# A helical minibinder against a RatA family toxin

The target, a type II toxin-antitoxin system RatA family toxin from Parvularculaceae, offers a site lined with aromatic and aliphatic side chains and bordered by polar ones. The chemical problem was to cover that greasy surface without crowding it or stranding polar groups away from water.

Target sequence: MRTRISRGYGPRARPHRALSEVTSRRTQTIVPYSAEEMFDLVADVEKYPEFLPHCLALRVTSERLVEGSGALEADMIVAYGAFRERFRTRVDLDRPARRIDVDYVEGPFRRLRTHWRFHELPDGSEIDFVIDFEFRSLILQAAASSVFERLFARMSDAFVKRAHAVHGGPPSR

Starting binder, 65 residues: MLKNIITFLVKFIIMARAYEHAEKSGSEEAYKVFERIVKIFEEGSDEKALEKAASLLRKELEKNS

This is the structural model for those sequences.
Amino acid sequence: MRTRISRGYGPRARPHRALSEVTSRRTQTIVPYSAEEMFDLVADVEKYPEFLPHCLALRVTSERLVEGSGALEADMIVAYGAFRERFRTRVDLDRPARRIDVDYVEGPFRRLRTHWRFHELPDGSEIDFVIDFEFRSLILQAAASSVFERLFARMSDAFVKRAHAVHGGPPSR
Amino acid sequence: MLKNIITFLVKFIIMARAYEHAEKSGSEEAYKVFERIVKIFEEGSDEKALEKAASLLRKELEKNS
């Protein structure tokens, strides 16, 4: 039997960070495509099923865009084999600012948001990406955070080094 | 990058489904499957990890929820 103190999450050996309800992670990736090209790629959500292997389907349900800026809503089916889930998204596009913000307003979570910034470079662009996620279970939150760190940090670092050396434009220095 | 986000969502779907199943069943075996799935995703980040985790979950779910 364990005595539970009524302070926050109790007397754990390692308490959560200050914002334990939300995990926020940031990555930066350099690619050999212009900022405008990468903005367009991410913004053209109807094309996702054509090149993202686990995006089974995507349907734009509402769209209000002027010259590539504004808002759209879409239903996205993400699947692996028999496991699939529908995510409803609200996408805010700001082409002059080269900014995309996605709010996943329906899905198997309490909150999921992504924020994209595209910065022009001489031989490509830098994609500044932030994701905020909050799940209904503390156990799922911990698992998702651990898996996310391993997926993005390891891949992002290796890809940046490899892409710049092999697929990027002229060496910058 | 966009592919990594979709991959994260797939991994989350699988983890969430395994956890929900374990909670509904109360089965020690179901919780162990969830823990193995999380470990698989922590140690591997490629399609083979997805295949392994999906296979484990499918077998567990075939026990009639």

All structures and binding changes here were computed, not measured. Each mutant was built on the running best and compared with it. Swapped residues belong to the binder, and the partners they touch belong to the target.

## The central helix and its flanks

K11Q replaced a helix 1 lysine that rested on target Val147. The predicted binding outcome, against the starting design, was a gain. Glutamine kept that contact, while binder Glu42 and Glu51 gained hydrogen bonds to target Arg154 and Tyr80. Removing a charge beside a hydrophobic patch may have helped. K11Q was carried forward.

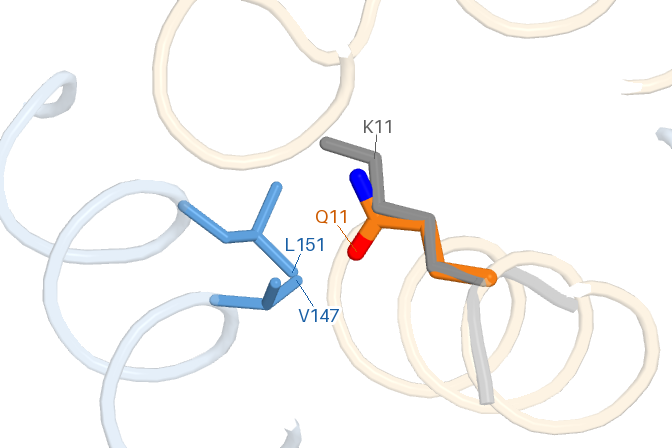
K11Q near target Val147 and Leu151, with the old side chain gray, the new one orange and target residues blue. Throughout, dashed lines are the polar contacts of just the one model drawn; a bond that most other predictions lack is treated as absent in the text.

R17V/E51R changed an arginine that grazed target Phe83 and a glutamate hydrogen-bonded to Tyr80. The computed binding verdict was steady, so the running best stood. Val17 settled against Phe83, and Arg51 kept only the backbone hydrogen bond to Tyr80. Small gains and losses may have cancelled.

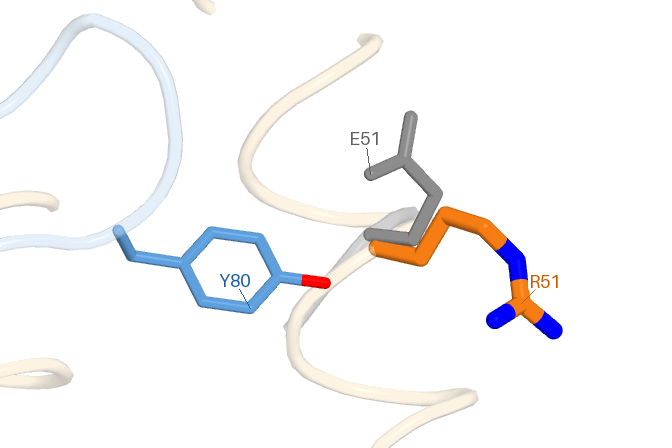
E51R beside target Tyr80.

I13L/E42I/L50Y/E51L altered Ile13, on target Val78, Phe83, Glu85 and Phe87; Glu42, bonded to Ser146 and Arg154; Leu50, on His54 and Tyr80; and Tyr80's partner Glu51. The mutant was predicted to be affinity-lowering and was dropped. Leu13 shifted toward Tyr80 and Pro108, and Tyr50 bonded to the Gly81 backbone, but positions 42 and 51 lost their hydrogen bonds. Those polar losses plausibly outweighed the new contacts.

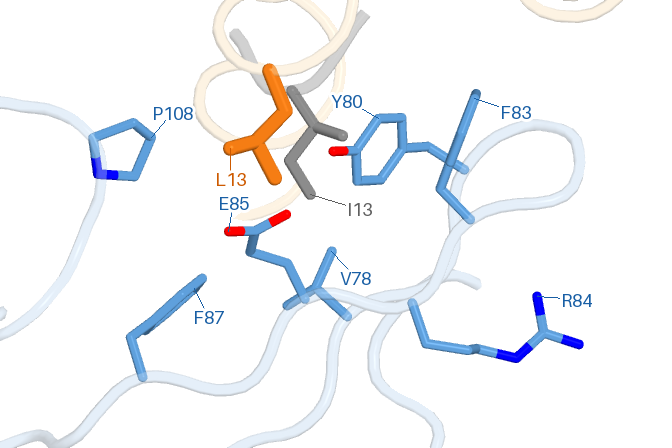
I13L among target Val78, Tyr80, Phe83, Glu85, Phe87 and Pro108.

F8Y/L9E/R17S/E51L changed Phe8, nestled among target Ile131, Phe133, Ala144 and Phe148, and Leu9, on Val78 and Phe87, along with Arg17 near Phe83 and Glu51 at Tyr80. With these introduced, the predicted verdict was severe impairment, and the mutant was discarded. The model could not place it reliably. Burying a carboxylate and a hydroxyl among hydrocarbons was a likely cause, though neither was tested alone.

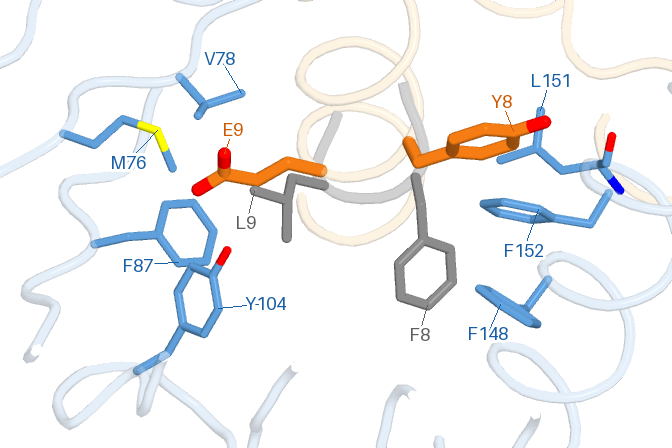
L9E and F8Y laid onto the earlier design's pose, near target Val78, Phe87 and Phe148.

F41L shrank a helix 2 residue that touched target Val147 and bonded through its backbone to Arg154. In the model it seemed to leave affinity intact, and it was not kept. Leucine still covered Val147, suggesting that this contact did not need a ring.

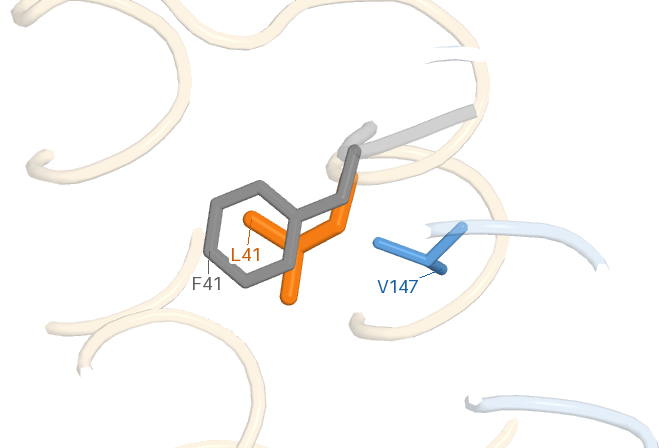
F41L beside target Val147.

I13V/E43H trimmed the isoleucine spanning target Val78, Phe83, Glu85 and Phe87 and replaced a glutamate at the fringe of Arg154. The predicted outcome against the running best was a wash, and neither swap stayed. Val13 held Glu85 and Phe87, while binder Val10 picked up Val78, perhaps compensating. His43 remained peripheral.

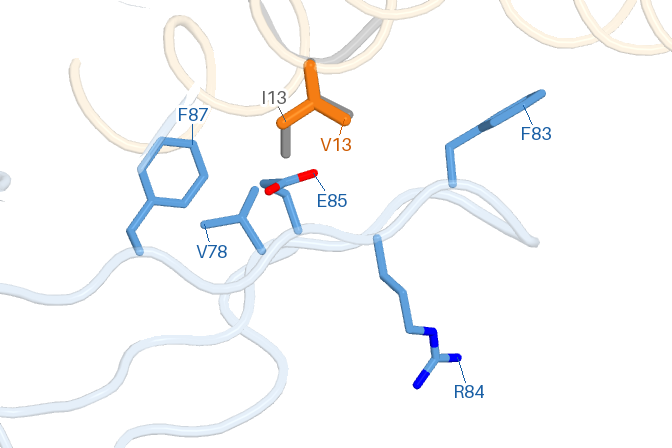
I13V near target Val78, Phe83, Glu85 and Phe87.

## Helix 1 and the aromatic lining

N4M/F8L changed Asn4, against target Leu151 and Phe152, and Phe8, in the pocket around Phe133 and Phe148. The modelled binding verdict was improved, and the pair entered the running best. Met4 additionally reached Phe129 and Met155, a hydrophobic setting that probably suited it better than an amide. Leu8 lay on Phe148 and Leu151, while binder Phe12 took over Phe133 and Ala144. Neither swap could be credited separately.

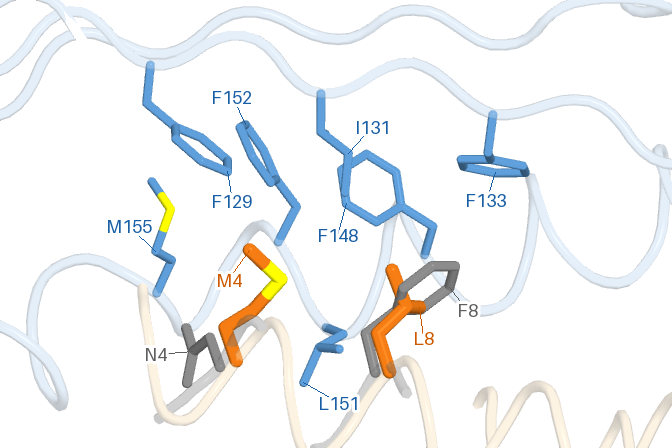
F8L and N4M near target Phe129, Phe133, Phe148, Leu151 and Met155.

I5L reshaped a side chain touching target Thr114, Trp116 and Phe129. It was predicted to be affinity-preserving, and the running best stood. Leucine retained only Thr114, so the aromatic contacts at this position appeared dispensable.

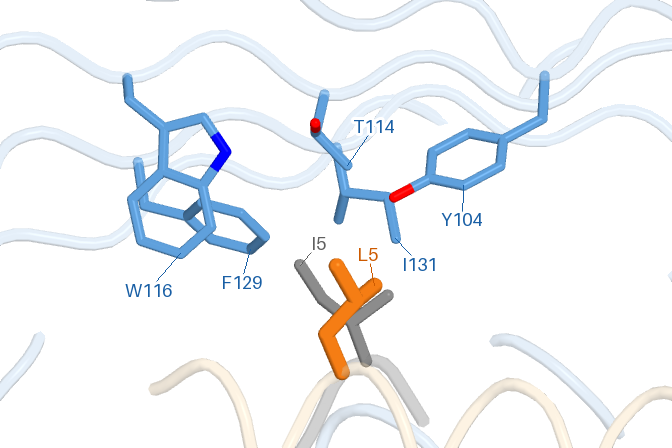
I5L near target Thr114, Trp116 and Phe129.

M1N/M4I/I6F/A54G replaced Met1, on target Trp116 and Phe129; Met4, on the patch around Leu151; Ile6, on Leu52 and His54; and Ala54, on Tyr80 and Phe83. With these in place, the computed verdict was impairment, and they were set aside. Phe6 reached additional residues, including Tyr48 and Met76, but Asn1 and Gly54 were left with glancing contacts, and Ile4 lost Phe129 and Phe152. Thinner hydrophobic cover, or glycine loosening helix 3, could explain the loss.

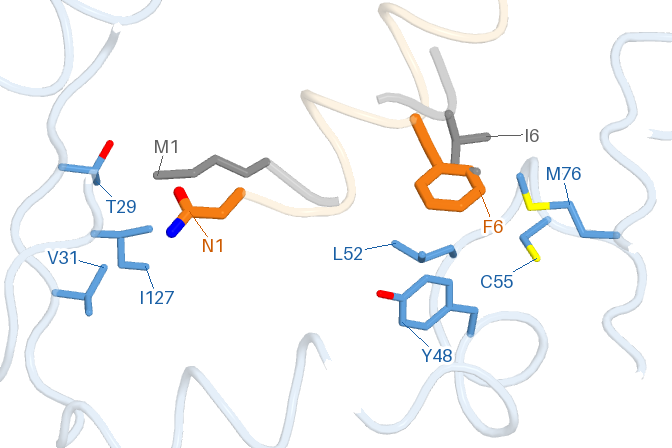
I6F and M1N near target Thr29, Tyr48, Leu52, Met76 and Ile127.

L8F/F12M/F34E/L57F changed Leu8, on target Phe148 and Leu151; Phe12, in a pocket including Leu112, Phe133 and Phe135; Phe34, on Leu140; and Leu57, on Phe83. The set seemed to diminish predicted affinity sharply and was dropped. Phe8 regained Phe133 and Ala144, and Phe57 held Phe83, but Met12 touched only Phe109 and Phe135, and Glu34 had no stable partner. Losing the rings at 12 and 34 probably contributed.

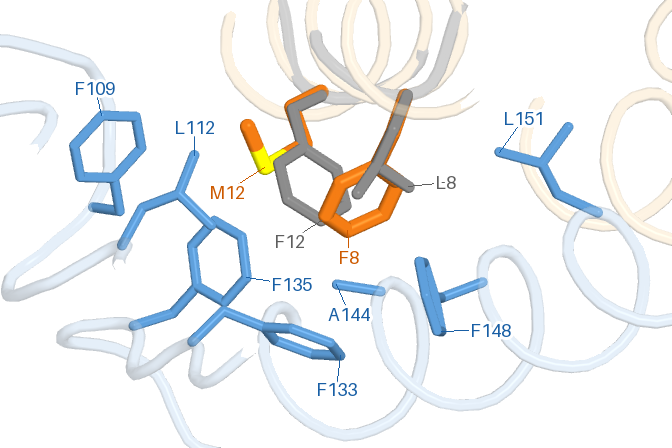
F12M and L8F among target Phe109, Phe133, Phe135, Ala144 and Phe148.

L8F/E51I changed the same leucine, on target Phe148 and Leu151, with the glutamate bonded to Tyr80. The predicted outcome was a loss, leaving the running best unchanged. Phe8 reclaimed Phe133 and Ala144 as binder Phe12 lost them, suggesting that the rings competed for space. Ile51 made no lasting contact, so either swap could have been responsible.

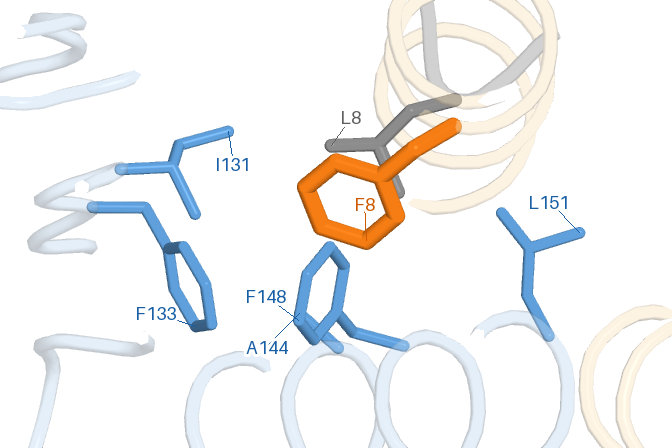
L8F near target Ile131, Phe133, Ala144, Phe148 and Leu151.

## The His54 loop and the edges of the site

K3H/I5L/I6M/G44Q altered Lys3, which brushed target Leu52; Ile5, on Thr114, Trp116 and Phe129; Ile6, on Leu52 and His54; and Gly44, just within reach of Arg154. The computed binding verdict was improved, and all four were carried forward. His3 bonded to the Phe51 backbone and lay against Leu52 and Pro53, while flexible Met6 extended to Cys55, Met76 and Val78. These were the likelier contributors, since I5L alone had been neutral and Gln44 stayed marginal.

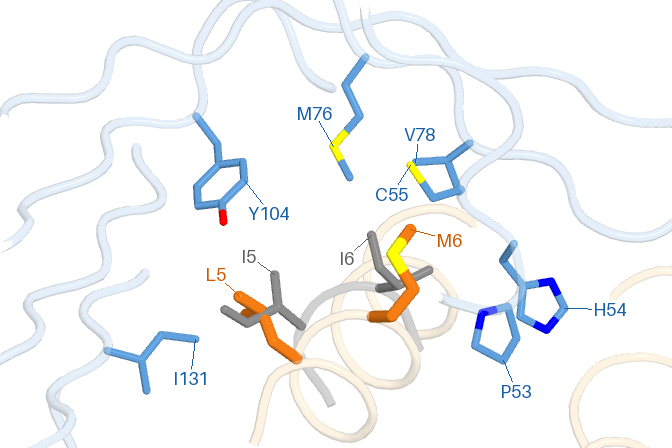
I6M and I5L near target His54, Cys55, Met76, Val78 and Tyr104.

M4E/F12W/L50Y/L57N replaced Met4, on target Leu151 and Met155; Phe12, on Phe133, Phe135 and Ala144; Leu50, on His54; and Leu57, on Phe83. The mutant was predicted to be strongly affinity-lowering and was discarded. Trp12 touched more of the pocket and bonded to the Ala144 backbone, and Tyr50 kept His54. However, Glu4 put a charge against hydrophobic residues and Asn57 let go of Phe83. Those changes, or crowding by tryptophan, may have dominated.

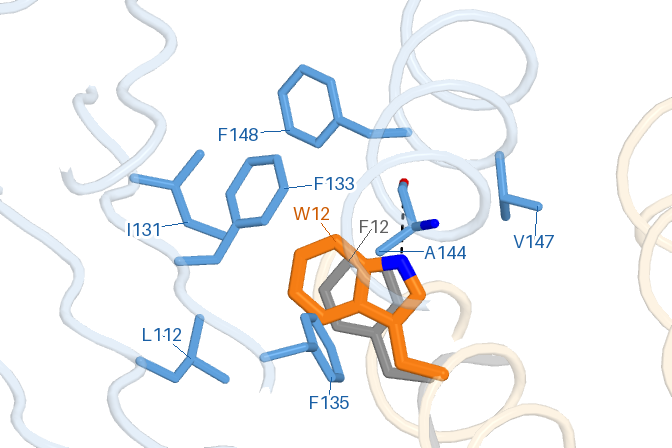
F12W among target Ile131, Phe133, Phe135, Ala144 and Phe148.

T7I/L61I changed residues resting on target Leu151 and Phe83, respectively. With both introduced, the predicted verdict was no change, and they were not retained. Each isoleucine kept the old partner and added none, so extra hydrophobicity at position 7 apparently bought little.

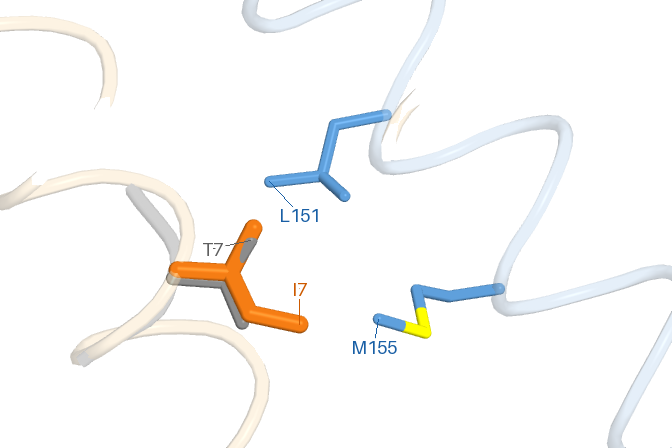
T7I near target Leu151 and Met155.

M4N/M6I/Q11K/Q44G restored starting residues in place of Met4, on target Leu151 and Met155; Met6, stretching from Leu52 to Val78; Gln11, on Val147; and Gln44, near Arg154. This seemed to diminish modelled affinity, so the running best stood. Asn4 traded Leu151 for Phe152, Ile6 lost Cys55 and Val78, Lys11 only skimmed Val147, and binder His3 lost its hydrogen bond. The result supported the earlier swaps as a group.

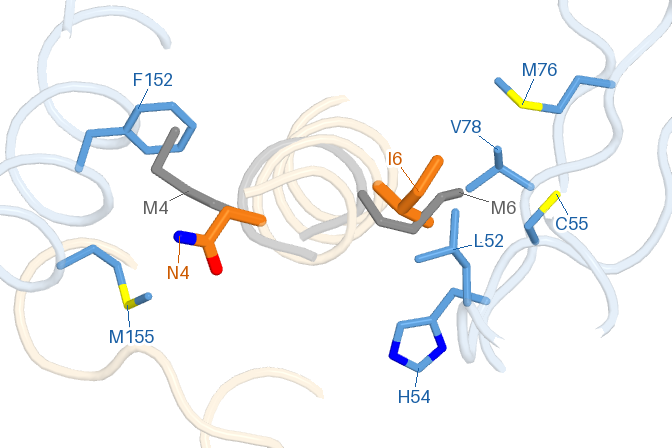
M6I and M4N near target Leu52, His54, Met76, Val78, Phe152 and Met155.

Y31F/L61I changed a tyrosine with no persistent target partner and the leucine on target Phe83. The predicted outcome was a wash, and neither was kept. Phe31 stayed off the interface and Ile61 held Phe83, consistent with conservative swaps at tolerant positions.

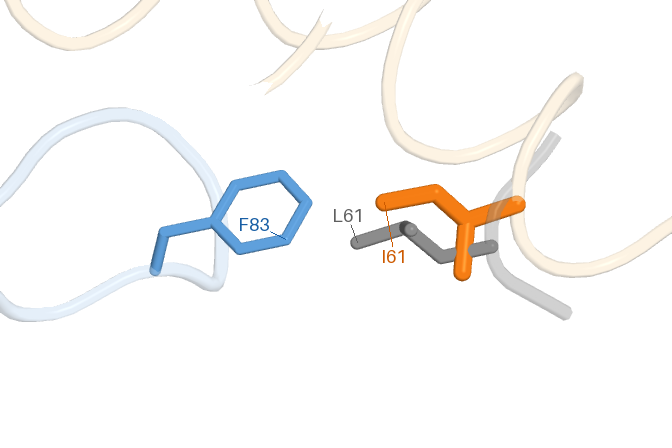
L61I beside target Phe83.

## The assembled interface

The best design carried K3H/N4M/I5L/I6M/F8L/K11Q/G44Q. It was predicted to bind far better than the start, with a confidently modelled interface.

Final binder: MLHMLMTLLVQFIIMARAYEHAEKSGSEEAYKVFERIVKIFEEQSDEKALEKAASLLRKELEKNS

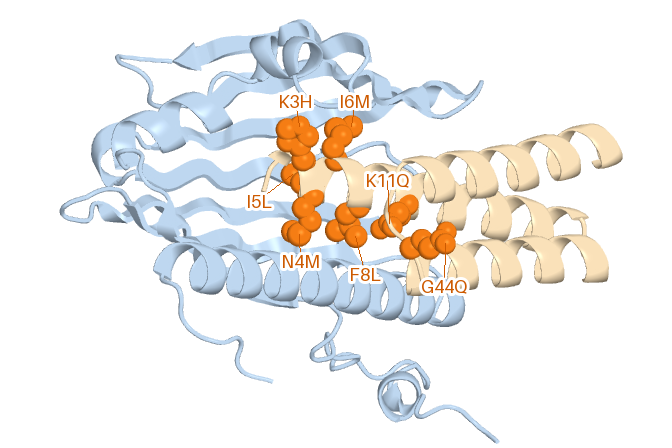
The final complex, with the target pale blue, the binder pale orange and side chains that differ from the start as orange spheres.

The predictions favored a hydrophobic face on binder helix 1: Met1 and Leu2 by target Trp116, Met4 on Leu151 and Met155, flexible Met6 reaching Met76 and Val78, and Leu9 on Phe87. They preferred leucine at binder position 8 beside phenylalanine at 12, which occupied the target's Phe133/Phe135 pocket. On the flanks, they favored keeping binder Phe34 on target Leu140 and Leu57 on Phe83.

At the rim, the favored design had neutral Gln11 beside target Val147, His3 bonded to the target's Phe51 backbone, and Glu42 bonded to target Ser146 and Arg154. Binder positions 5, 7, 13, 41 and 61 tolerated the aliphatic alternatives seen in neutral mutants.

The predictions argued against charges at binder positions 4, 9 and 34, polar replacements at 1 and 57, and aliphatic replacements for Glu42 or Glu51, although all of these were tested only alongside other swaps. A larger side chain with more contacts was no guarantee of better predicted binding.